A lone cysteine, flanked by a lysine, a methionine and leucines, sits on the helical face of YcgZ that this nanobody covers. YcgZ is a two-component-system connector protein from Erwiniaceae, and the sequence used may be one domain of it.

Target sequence: MRNNTAGNPEAVNSSVTRLIMTSTPTQQETLGEIVVEILSAGKTLNRKSLCMSLLARADRASSAEVEQHYQKLIGLLLR

Starting nanobody: EVQLVESGGGLVQAGGSLRLSCVASGITIGDDLMAWYRQPPGNERDWVATIFLEETGYADSVKGRFTVSRDNAKNTLYLQMNSLEPEDTATYYCWDADNDIWGQGTLVTVSS

In silico complex, binder last:
């Protein structure tokens, strides 16, 4: 959402609006969650542990949209 | 001495099926994170599918048509490709992420 206030032309970018208004996380939010999860479990943070988490989440996904979100992250990680 | 060798590629008509094999030697693929990639002629390499333990992931363009699997007794990774389309024409490579090694590739050509 973009706001244009007198004397302060500020654009509220779509990322902020999406974080507030949507249940689907961004790629950054998902990766951040996974990194914290891996580190909190005392596991090594690397490509393998990230991919393992993404694969497990994709397998448990409640909808095709959520599964696609994880599959796209897997594709980004493995490019 | 350590290598991955792909096979099973060839010429197939649209709608057909192929099964690719990737045989490892000099290493045991076991529980390794492994993947298939493909490089269409004149294009960049694209991720196709990945497997770790029993978990699998697929690119949108192949989901529902391709199945990755492995047989640890044969030290082999497989890619079953069904309902092939001309857009699937590419050189297919297998990759072992744990050891960071690639196969030499096998060419798949899908004719219309």

All structures and binding changes here are a model's predictions, not measurements. Numbering runs sequentially along each chain and follows no antibody scheme.

At the start, binder Leu33 and Phe52 cover target Lys48, Cys51 and Met52, while binder Tyr37, Trp47 and Thr50 gather around target Leu78. Salt bridges join binder Asp98 to target Lys48 and binder Lys63 to target Glu67. Each variant is built on the incumbent, the best design so far, and compared with it.

Changing leucine 33 to glutamate in CDR1 and aspartate 98 to asparagine in CDR3 is predicted to weaken binding greatly. In the incumbent, Leu33 rests against target Lys48 and Cys51, and Asp98 pairs with that lysine. The variant has no reliable pose, but a charge may be poorly tolerated beside the cysteine.

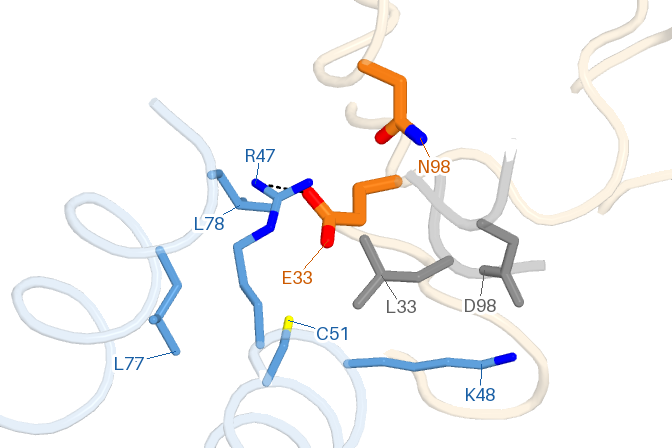
Leucine 33 to glutamate and aspartate 98 to asparagine, with old side chains gray, new ones orange and target residues, including Lys48 and Cys51, blue. Each close-up shows one of several predicted models, with close polar atoms joined by dashes; some don't hold up in repeat predictions, and the text doesn't count them.

With leucine 33 to tyrosine and, in CDR2, threonine 50 to tyrosine, the nanobody is far less likely to bind, by the model. Two large rings replace the residues lying against target Lys48, Cys51, Leu55 and Leu78. Crowding is plausible, though the pose is too uncertain to show it.

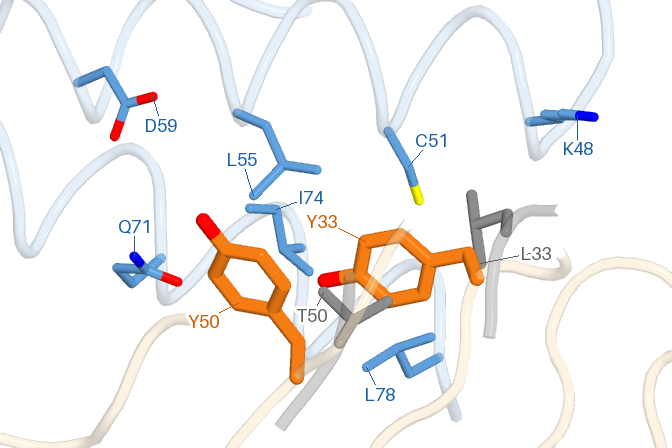
Leucine 33 to tyrosine and threonine 50 to tyrosine, near target Lys48, Cys51, Leu55 and Leu78.

Aspartate 32 to asparagine in CDR1, paired with glycine 57 to arginine in CDR2, is strongly disfavored by the calculation. Asp32 has no lasting target contact, while Gly57 grazes target Leu55 and Gln71. No dependable pose emerges; arginine may need room that glycine does not.

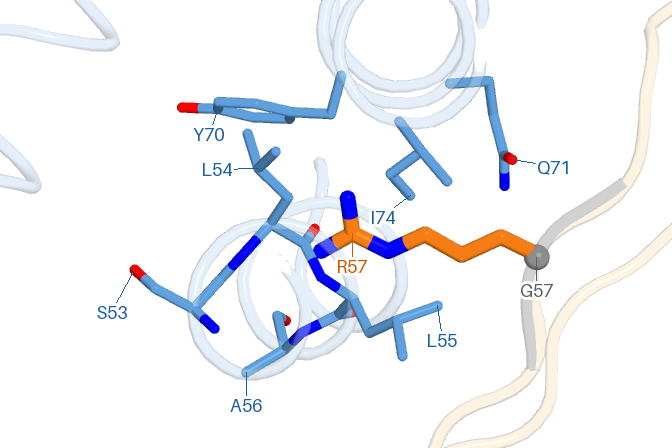
Glycine 57 to arginine, overlaid on the incumbent's pose near target Leu55, Gln71 and Ile74.

Glutamate 55 to asparagine in CDR2 and aspartate 98 to tryptophan are together predicted to diminish binding sharply. Binder Glu55 lies against target Leu55 and the like-charged Asp59, so removing its charge looks reasonable. A bulky ring beside target Lys48 might outweigh that relief, but the new contacts cannot be established.

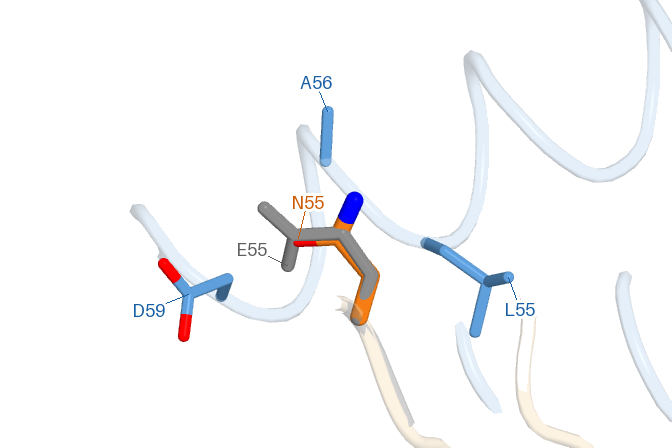
Glutamate 55 to asparagine, overlaid on the incumbent's pose beside target Leu55, Ala56 and Asp59.

A variant carrying phenylalanine 52 to tyrosine and glycine 57 to methionine, both in CDR2, is predicted to bind more weakly. It adds a hydroxyl to the ring touching target Lys48 and Met52, and a long side chain near target Leu55. Either could spoil a close fit, and the model finds no convincing placement.

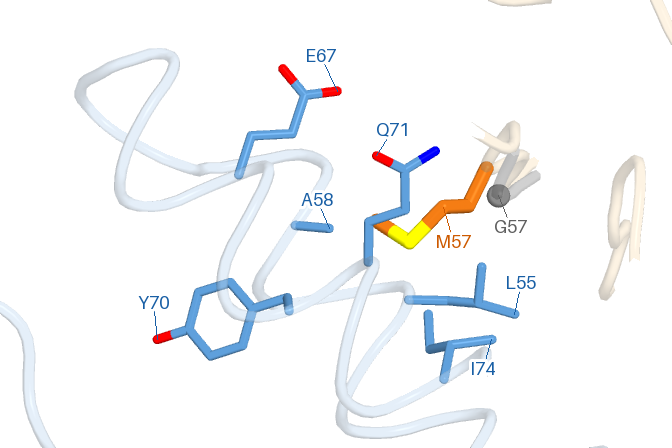
Glycine 57 to methionine, among target Leu55, Ala58, Gln71 and Ile74.

Threonine 50 to methionine with tyrosine 58 to glutamate is predicted to weaken binding. Thr50 sits against target Leu55 and Leu78, where methionine may be too long. Tyr58 hydrogen-bonds to target Gln71 through its backbone, which glutamate could also do in principle, but the variant's pose is unresolved.

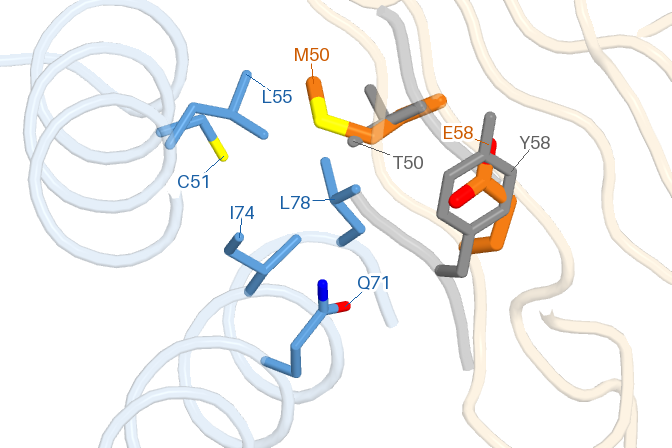
Threonine 50 to methionine and tyrosine 58 to glutamate, with target Leu55, Gln71 and Leu78.

Combining threonine 50 to tryptophan with phenylalanine 52 to glutamate leaves the nanobody less likely to bind, by the model. There is no trustworthy pose, though bulk against target Leu55 and Leu78 and a charge against target Met52 are both plausible costs. The starting design remains the incumbent.

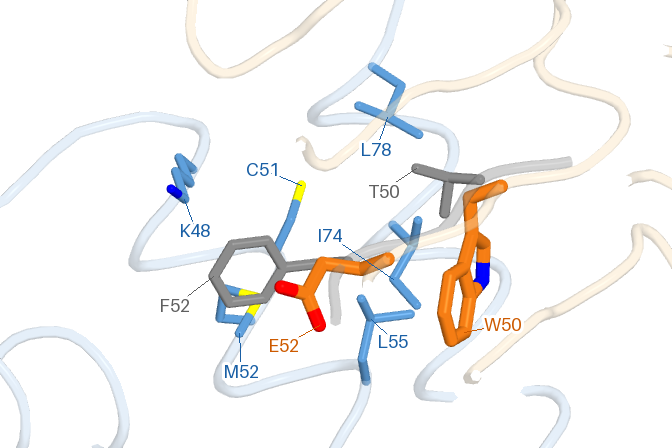
Threonine 50 to tryptophan and phenylalanine 52 to glutamate, with target Lys48, Met52, Leu55 and Leu78.

Phenylalanine 52 to leucine, on its own, is predicted to strengthen binding. Leucine keeps the contacts with target Lys48 and Met52 and adds Cys51. Binder Leu53 now reaches target Met52, while binder Glu55 stops pressing on target Asp59, although their charges stay close. A branched aliphatic side chain seems to fit this patch better than a flat ring, and the change is carried forward.

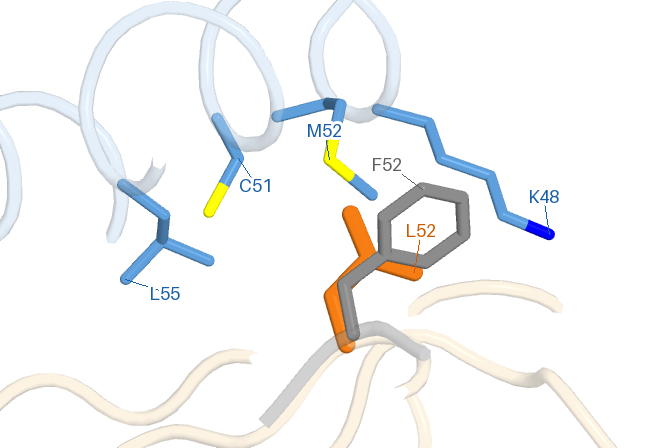
Phenylalanine 52 to leucine, beside target Lys48, Cys51, Met52 and Leu55.

Glutamate 54 to aspartate and glutamate 55 to leucine, both in CDR2, are predicted to boost binding. Position 54 makes no stable contact before or after. The new leucine lies against target Leu55, Ala56 and Asp59, and binder Thr50 and Leu52 gain packing on target Leu55. Trading charge repulsion for nonpolar contact is the likely benefit, though it is not isolated. Both changes enter the incumbent.

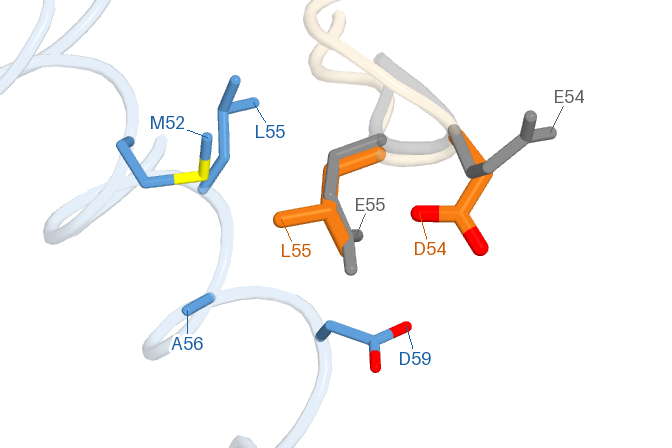
Glutamate 55 to leucine and glutamate 54 to aspartate, with target Met52, Leu55, Ala56 and Asp59.

Taking binder leucine 55 to tryptophan gives a variant predicted to bind much more weakly. The pose shifts: the ring keeps target Leu55 but meets Ile74 and Leu78 in place of Ala56 and Asp59. Despite some gains elsewhere, binder Trp47, Thr50 and Leu52 lose their respective contacts with target Ile74, Leu55 and Lys48. Tryptophan appears too large for the place leucine occupies.

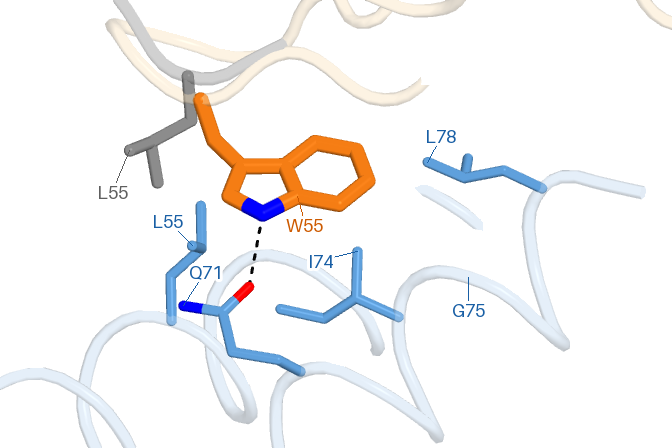
Leucine 55 to tryptophan, with the old binder overlaid on the new pose near target Leu55, Ile74 and Leu78.

Aspartate 98 to glutamine leaves predicted binding about the same. The salt bridge and packing with target Lys48 dwindle to a glancing touch, which suggests that the ion pair contributes little here, perhaps because water competes for both charges. The incumbent keeps aspartate.

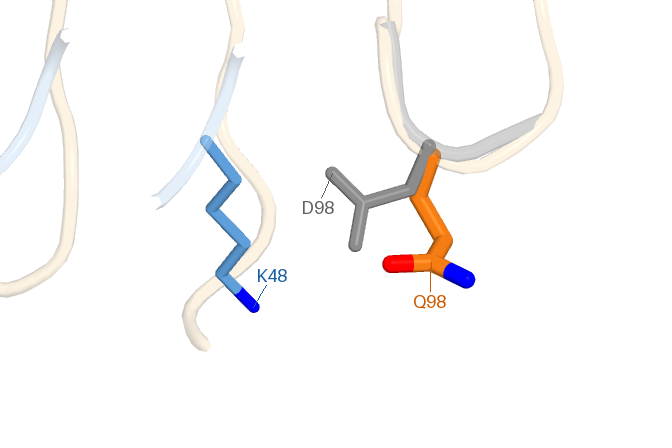
Aspartate 98 to glutamine, beside target Lys48.

Threonine 56 to arginine with tyrosine 58 to phenylalanine, in CDR2, is neither favored nor disfavored by the calculation. Either residue at 56 only brushes target Leu55 and Gln71. Phenylalanine preserves the backbone hydrogen bond to Gln71, so the tyrosine hydroxyl seems dispensable. Neither change is kept.

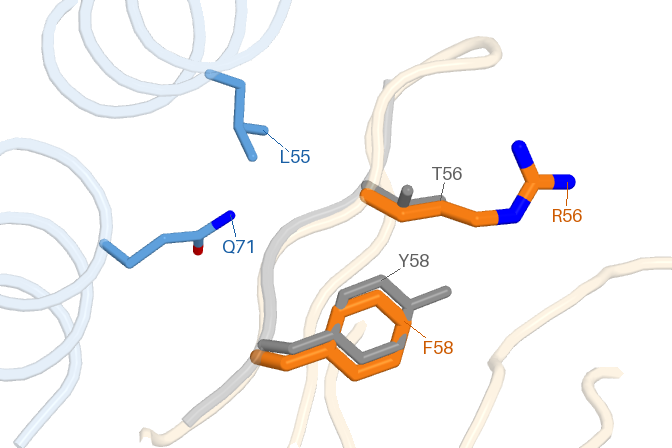
Threonine 56 to arginine and tyrosine 58 to phenylalanine, near target Leu55 and Gln71.

Leucine 52 to valine plus aspartate 98 to glutamine is predicted to diminish binding. Valine holds target Lys48 and Met52 but no longer reaches target Leu55, and binder Leu55 loses target Ala56 and Asp59. The Lys48 salt bridge also goes, but since glutamine alone makes little difference, the shorter valine is the probable cause.

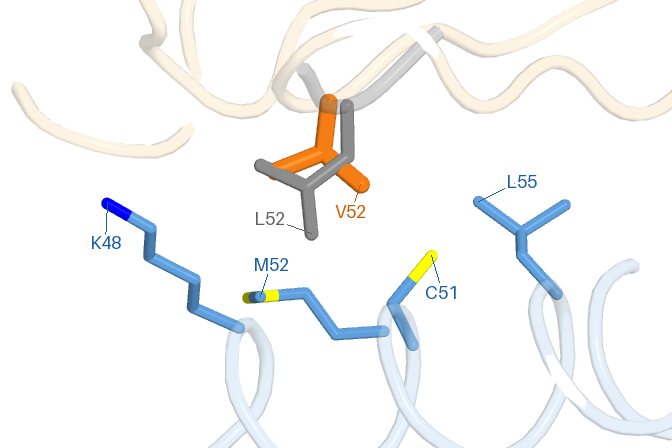
Leucine 52 to valine, with target Lys48, Cys51, Met52 and Leu55.

Changing threonine 56 to isoleucine and glycine 57 to glutamate is predicted to weaken binding severely. Ile56 only skims target Leu55. Where glycine scarcely touched, Glu57 pushes against target Leu55, Ala58, Ile74 and the like-charged Glu67. Binder Thr50 loses target Leu55, and binder Asp60 loses target Gln68, although other contacts form. Bulk at 57 would fit all the substitutions tried there, with repulsion perhaps adding to it here.

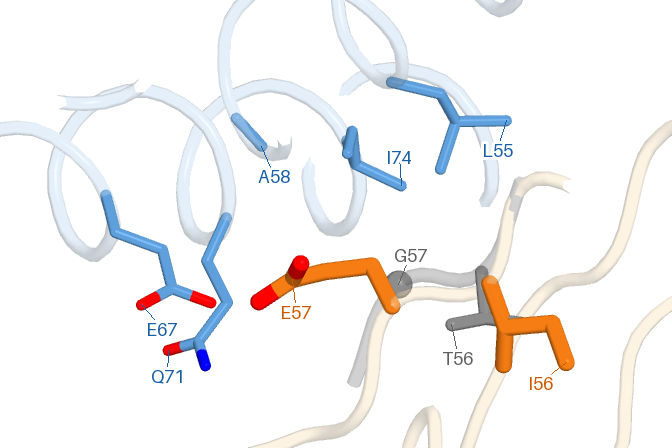
Glycine 57 to glutamate and threonine 56 to isoleucine, among target Leu55, Ala58, Glu67 and Ile74.

With aspartate 54 to glycine, the nanobody is about as likely to bind as the incumbent, by the model. Neither residue engages the target steadily, and added packing between binder Leu33 and target Lys48 brings no evident benefit. Aspartate stays.

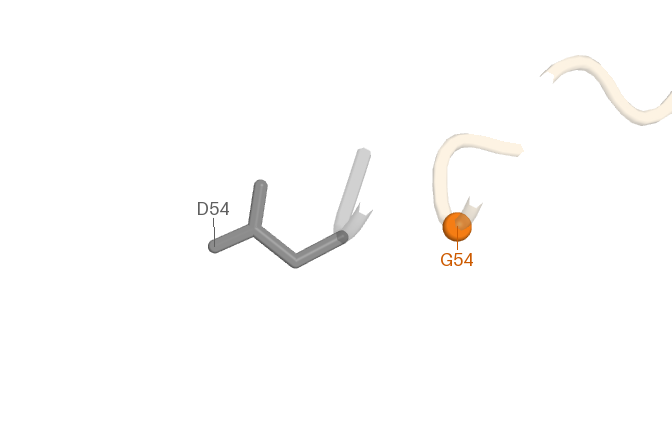
Aspartate 54 to glycine, with no target residue near enough to draw.

Aspartate 31 to arginine in CDR1 and tryptophan 95 to tyrosine in CDR3 yield a variant predicted to bind more tightly. Position 31 goes from a faint contact with target Lys48 to a backbone hydrogen bond, and Tyr95 hydrogen-bonds to target Arg47, where tryptophan only packed. Binder Leu33 gains target Lys48, while binder Leu52 loses target Leu55. The new polar bonds may suit this basic edge of the site, but neither change can be credited alone. Both are kept.

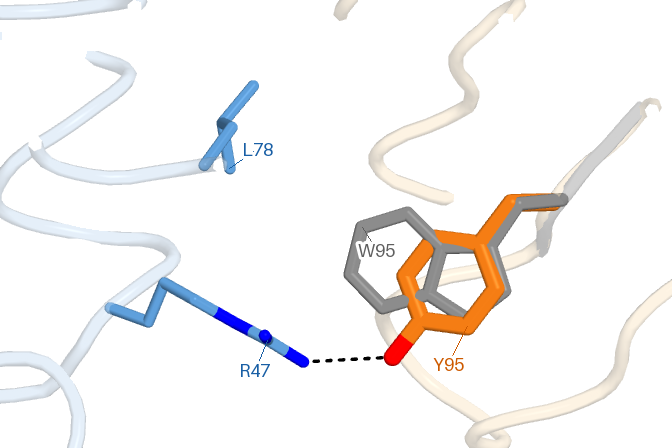
Tryptophan 95 to tyrosine, with target Arg47 and Leu78.

That variant is the best overall and is predicted to bind far more tightly than the start. It carries aspartate 31 to arginine, phenylalanine 52 to leucine, glutamate 54 to aspartate, glutamate 55 to leucine and tryptophan 95 to tyrosine.

Final nanobody: EVQLVESGGGLVQAGGSLRLSCVASGITIGRDLMAWYRQPPGNERDWVATILLDLTGYADSVKGRFTVSRDNAKNTLYLQMNSLEPEDTATYYCYDADNDIWGQGTLVTVSS

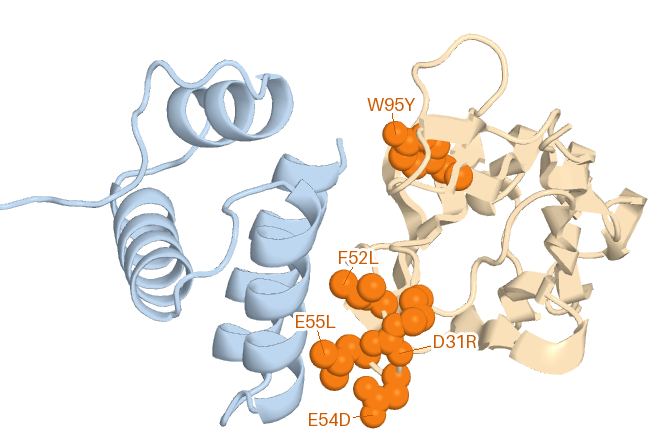
The final complex, with the target pale blue, the binder pale orange and side chains that differ from the start as orange spheres.

The predictions favor medium-sized aliphatic side chains over target Cys51, Met52 and Leu55. Leucine suits binder position 52 better than phenylalanine or valine, suits 55 far better than tryptophan, and remains the choice at 33. Framework Tyr37 and Trp47 cover target Leu78, while binder Asp60 and Lys63 pair with target Gln68 and Glu67; none of these is varied, so their importance is inferred from contacts alone.

At the basic edge, the calculation favors binder Arg31 and Tyr95 together, hydrogen-bonded to target Lys48 and Arg47. It tolerates glycine at binder position 54, glutamine at 98, and arginine at 56 combined with phenylalanine at 58. Binder Thr50 and Gly57 look best left small, since every enlargement is disfavored, although always alongside another change. Above all, the predictions argue against extra bulk in the middle of the interface and acidic side chains facing the nonpolar patch or target Asp59 and Glu67.